Student: The target is a YD repeat-containing protein from Gammaproteobacteria.

Target sequence: MTDERGIRYATWAYDDQGRAISSEHAGGAEKVTVAYNADGSSTVTNALGKRTTYRFQTIQGVRRITAIEGEPSANCPNSNATFTYDDRGLVKTRTDNKGHVTTFDYNERGLEVSRTEAFGTPQARTVTTTWHPMLFLPLTVTEPDRITTYRYDDQGRQLSQSVSQR

Starting nanobody: QVQLVESGGGMVQPGGSLRLSCAASGFLGIFSGLSWVRRAPGKGPEWVSTILWFFGDTDYADSVKGRFTISRDNAKNTLYLQMNSLKPEDTALYYCAKMMELFPRQFEYWGQGTQVTVSS

Predicted starting complex, target first:
Amino acid sequence: MTDERGIRYATWAYDDQGRAISSEHAGGAEKVTVAYNADGSSTVTNALGKRTTYRFQTIQGVRRITAIEGEPSANCPNSNATFTYDDRGLVKTRTDNKGHVTTFDYNERGLEVSRTEAFGTPQARTVTTTWHPMLFLPLTVTEPDRITTYRYDDQGRQLSQSVSQR
Amino acid sequence: QVQLVESGGGMVQPGGSLRLSCAASGFLGIFSGLSWVRRAPGKGPEWVSTILWFFGDTDYADSVKGRFTISRDNAKNTLYLQMNSLKPEDTALYYCAKMMELFPRQFEYWGQGTQVTVSS
């Protein structure tokens, strides 16, 4: 079902406590379901039937995801990812199930200025970003092998994007 | 793929109220958040409030706690900001923004903004 602008509706279902337990687009597209577990975690089943458990911790008064776990195996119930947060509630680290760490740094506006994948290993890969002073738009994105530079007009419309090798 | 259209801005006297709306189109994802971000004249952007779309958790900047309430209508894919006890300092262009999954204050889609002016 769509409104007069052609925008599609989402269909929602709720449990007896008023919590959302499913959503889908018209025609059943991209359906997800959520089970709310007794320990405070939530298990999400996607449209393909894949189950993922999300664990939460209240950090500075806000519930934040601290772990994402695929279905556990009999031999090794590892989390797929864990997260830590800085004192502003922004993601500080993400650790995958093999212990590989991605670190994140932010400027005073809370915009990500650096991300280092595989931190502390020879395969570490750092991406840095500079930002427009007045808009939420990147000016440069520097990767190990290239720099992408953006230009904008006074209204924030992109005028150009160029890539140079490093 | 996601479009965000704000409305409801206007002029109001100090102490007044306004309700902003943001019509979203496209798929928002279960861990997506929608936020209000404002930009006062001559200042950089300031995050105002966020709601997690599926789970309903909310968060607010200290400057608006107790005065502003974020909410959503899931069936209509519409985000709201109820602004009460408005102050001249709340004068700004208010944007609706879609947060990247799991990363607060990292925004991948933006609306065009709606102007709120609080003056005596």

Tutor: Every structure and binding outcome we discuss comes from computational prediction, and none is measured.

Student: Numbering each chain sequentially, what does D57E in the binder's CDR2 do?

Tutor: It is predicted to weaken binding greatly, so the starting design remains the parent. D57 rests against target R63 and forms a salt bridge with it, whereas the variant cannot be placed reliably on the target. Glutamate keeps the charge but adds a methylene, which suggests that reach matters here.

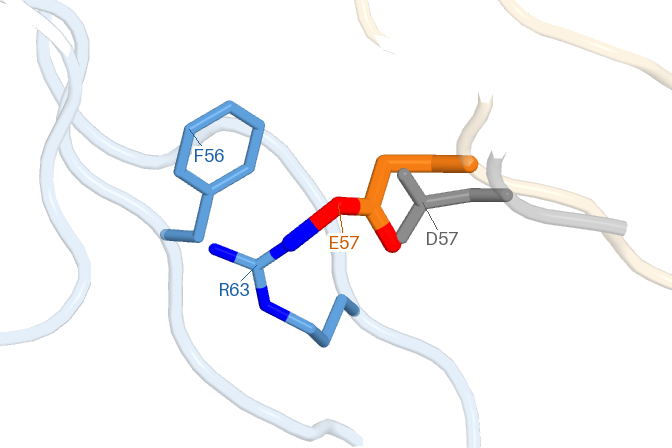
D57E near target F56 and R63, with the old side chain gray, the new one orange and target residues blue. These views use one predicted model apiece and draw its polar contacts as dashes; the text follows the consensus of the predictions, so the two can differ.

Student: What about F55S, in the same loop?

Tutor: This variant scores far below the parent and is dropped. F55 only grazes target V34, Y36, S42 and R63, yet with serine no dependable binding arrangement emerges. Such light contacts hardly explain the loss; the ring may fill space or support the loop's shape.

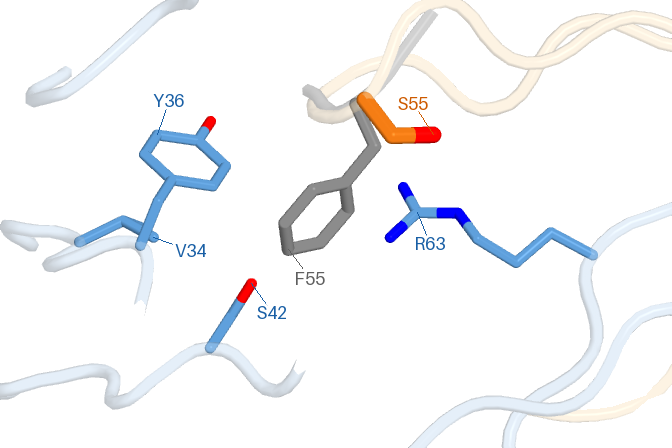
F55S laid onto the parent's pose, with target V34, Y36, S42 and R63.

Student: And M100K in CDR3?

Tutor: It gives a better predicted binder and is carried forward. Neither methionine nor lysine holds a consistent contact with the target, but binder R105 gains a hydrogen bond to the backbone of target R88. The benefit may be indirect, through the way CDR3 sits.

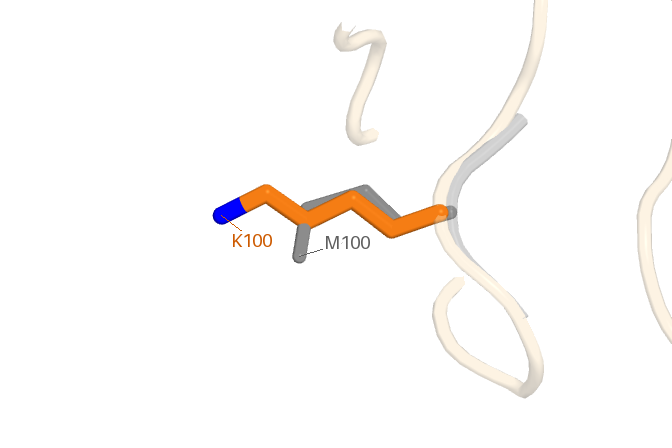
M100K, with no target residue close enough to be drawn.

Student: How does F31I in CDR1 fare?

Tutor: The modelled interface improves, making this variant the parent. F31 lies against target Y54, F56 and I65, and isoleucine keeps Y54 and I65. Elsewhere, binder I30 reaches target Y54, binder L52 meets I65, and binder R39 hydrogen-bonds to the backbone of target M134. Binder F27 loses target H25 and E30, and binder W53 loses target W12. A smaller hydrophobic side chain may let the nanobody settle differently against these strands.

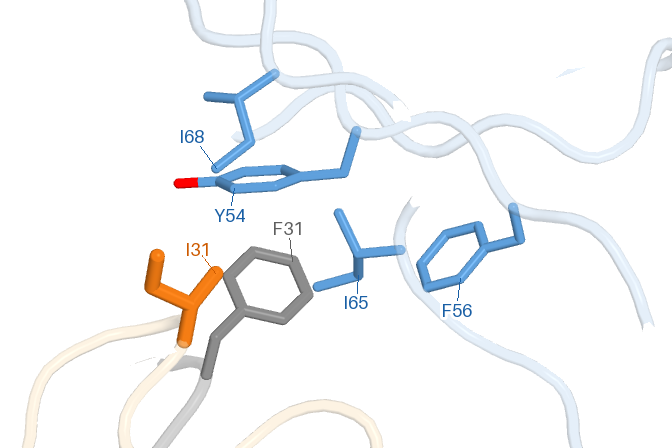
F31I beside target Y54, F56, I65 and I68.

Student: What happens with Q106G in CDR3?

Tutor: Predicted binding is essentially unchanged, and the parent stays. Glutamine touches and hydrogen-bonds to target E112, while glycine has no lasting contact, and binder L52 comes away from target I65. That hydrogen bond seems to contribute little overall.

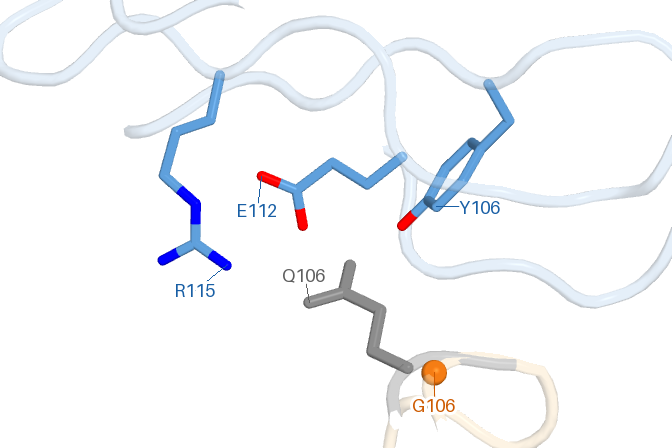
Q106G with target Y106, E112 and R115.

Student: And F103I, also in CDR3?

Tutor: That substitution is expected to hurt, so F103 stays. Both side chains sit against target V91 and F104, although the variant loses the bond from binder R39 to target M134. The broad aromatic ring probably covers this hydrophobic patch better than isoleucine does, even with the same partners.

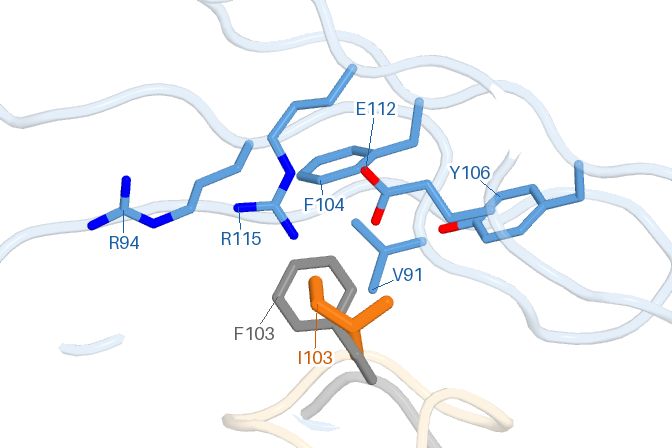
F103I among target residues including V91 and F104.

Student: What does L52Q in CDR2 do?

Tutor: It scores about level with the parent and is not kept. Leucine touches target I65, and the more polar glutamine finds no regular partner. This hydrophobic contact appears dispensable.

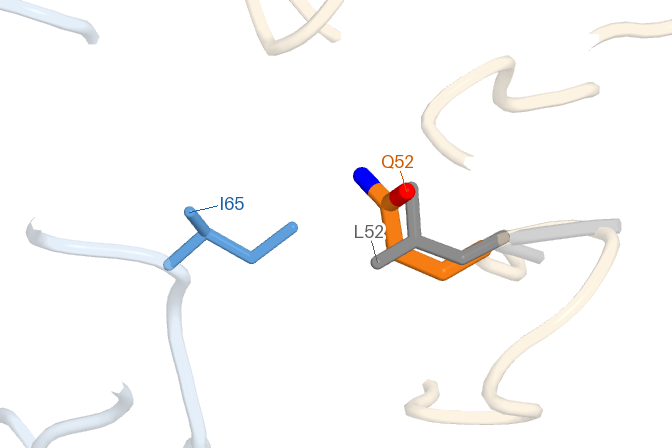
L52Q beside target I65.

Student: Back at binder position 100, what about K100D?

Tutor: The variant is a poorer predicted binder, so lysine remains. K100 has no persistent target contact in the parent, while aspartate just brushes target R115. An acid might seem well suited to a nearby arginine, so the contacts don't explain this result.

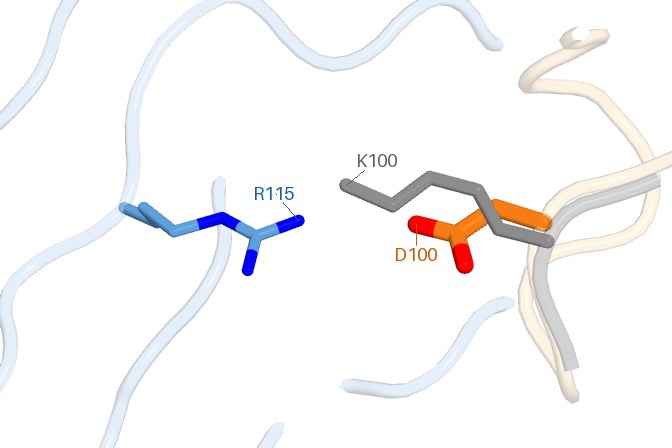
K100D near target R115.

Student: How does Q106L in CDR3 compare?

Tutor: It makes no appreciable difference to predicted binding, and glutamine stays. Leucine gives up the hydrogen bond to target E112 and only skims target W131. Binder F55 gains contact with target I65, while binder R39 and L52 lose their links to M134 and I65. A hydrophobic side chain apparently finds little to bury itself against here.

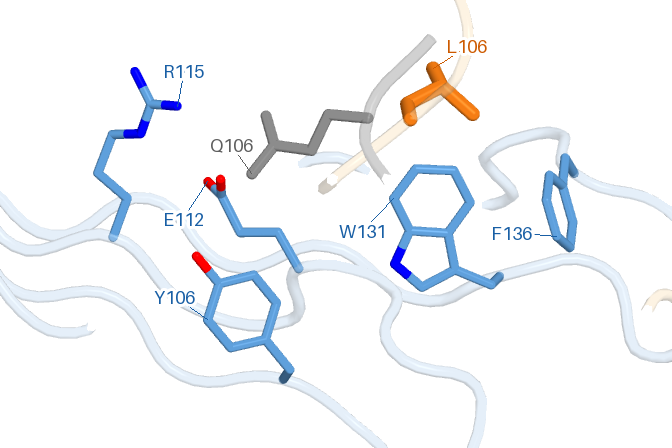
Q106L with target Y106, E112, R115, W131 and F136.

Student: What about D57T in CDR2?

Tutor: The modelled interface deteriorates, and the parent keeps D57. Threonine still lies against target R63 and hydrogen-bonds to its backbone, but a neutral side chain cannot form the salt bridge. Together with D57E, this suggests that the site favors both a negative charge and a short side chain.

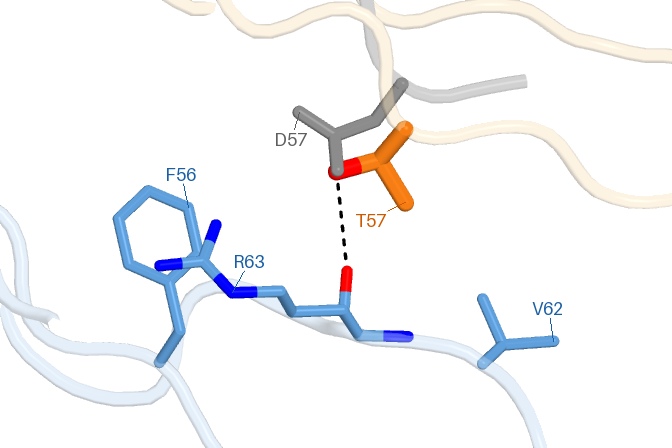
D57T beside target F56, V62 and R63.

Student: And F54M, nearby in CDR2?

Tutor: This is a comparable predicted binder, so the parent stands. Binder F54 contacts target W12, A20, V32 and V34, and methionine retains W12 and V34. Binder W53 also picks up W12, while the R39 bond to target M134 and the L52 contact with target I65 disappear. A flexible hydrophobic chain seems able to stand in for the ring.

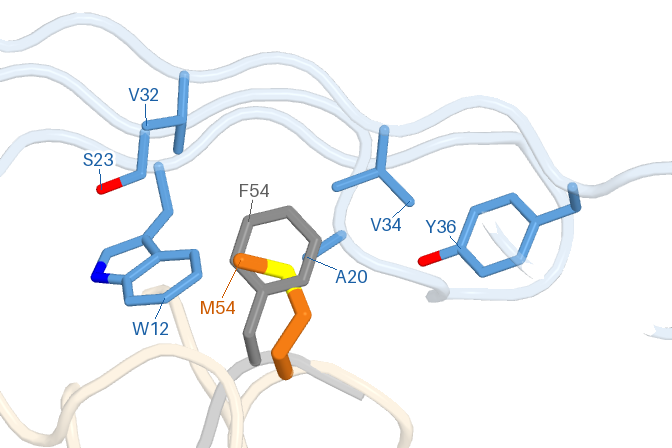
F54M among target residues including W12, A20, V32 and V34.

Student: What comes of Q106N in CDR3?

Tutor: It is expected neither to help nor to hurt, and is set aside. The shorter amide makes only glancing contact with target E112, without glutamine's hydrogen bond, and binder L52 loses target I65. As with glycine, the bond looks optional.

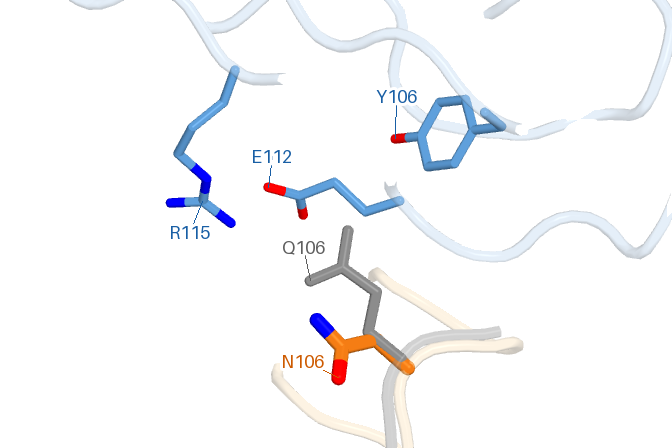
Q106N near target Y106, E112 and R115.

Student: And an acid there, Q106D?

Tutor: It scores roughly the same as the parent, which is retained. Aspartate replaces the hydrogen bond with a negative charge close to target E112, and binder R39 and L52 lose their contacts with target M134 and I65. Like charges should repel, but exposure to water may soften the cost.

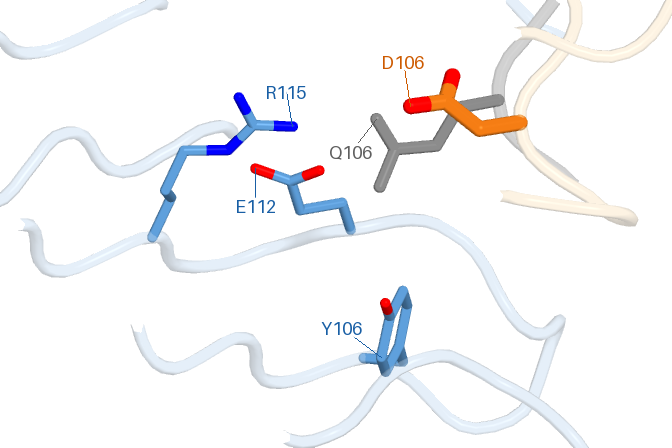
Q106D beside target Y106, E112 and R115.

Student: What does F55S in CDR2 do in the current parent?

Tutor: It is again predicted to weaken binding sharply, and is rejected. In this parent F55 nestles against target S42, Y54 and F56, while the serine variant has no trustworthy placement. The large loss in both backgrounds suggests that a small polar group cannot replace the ring's hydrophobic bulk.

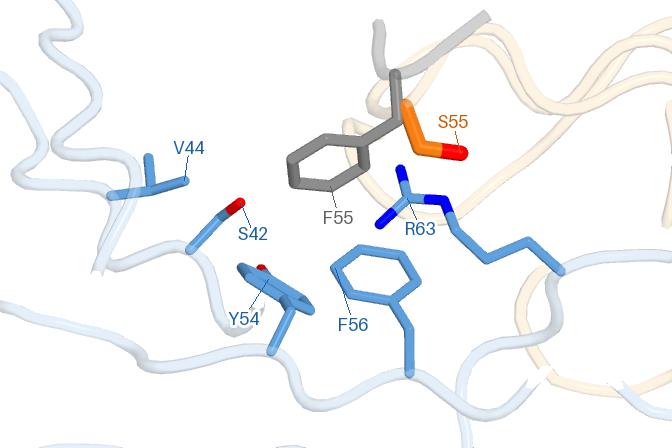
F55S laid onto the parent's pose, with target S42, V44, Y54, F56 and R63.

Student: How about F107M in CDR3?

Tutor: This variant scores above the parent and replaces it. Methionine, like phenylalanine, leans on target F136. Binder F55 gains target Y36, binder W110 gains target L137, and binder R105 hydrogen-bonds to the backbone of target R88, while binder L52 loses target I65. A more pliable side chain may let its neighbors fit the target better.

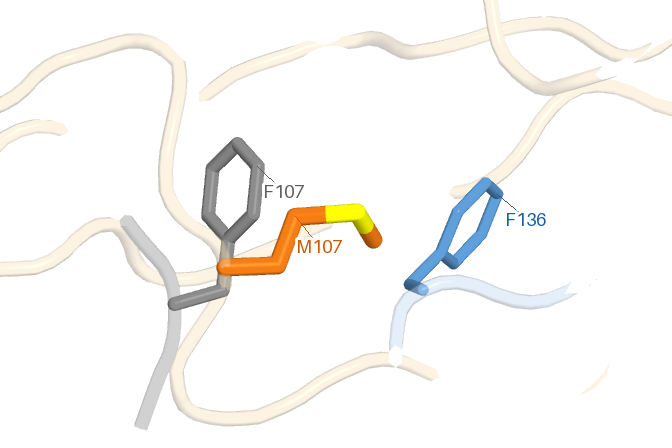
F107M beside target F136.

Student: Which design ranks highest overall?

Tutor: The one carrying F31I, M100K and F107M. It is a far better predicted binder than the starting nanobody, and its interface is modelled with confidence.

Its sequence is: QVQLVESGGGMVQPGGSLRLSCAASGFLGIISGLSWVRRAPGKGPEWVSTILWFFGDTDYADSVKGRFTISRDNAKNTLYLQMNSLKPEDTALYYCAKMKELFPRQMEYWGQGTQVTVSS

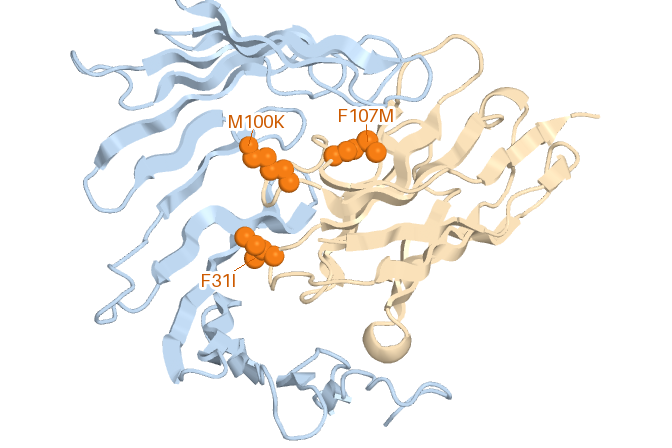
The whole final complex, with the target pale blue, the binder pale orange and the side chains that differ from the start as orange spheres.

Student: So what does this target want from a binder?

Tutor: The predictions favor hydrophobic cover over the target's strands and neighboring loops, with a short acid beside target R63. The clearest support is for binder F55 against target Y36, S42, Y54 and F56, binder F103 against target V91 and F104, and binder D57 in its salt bridge. Binder D59 also pairs with target R64, and framework V37, P45 and Y95 gather around target F136, though no variant tests these.

Aromatic rings are not always preferred. On the binder, the predictions favor isoleucine over phenylalanine at 31 and methionine over phenylalanine at 107, along with lysine at 100 for reasons the contacts leave unclear. Position 54 accepts methionine, 52 accepts glutamine, and 106 tolerates every substitution tried. For predicted binding, the choices to avoid are serine at 55, glutamate or threonine at 57, isoleucine at 103 and aspartate at 100.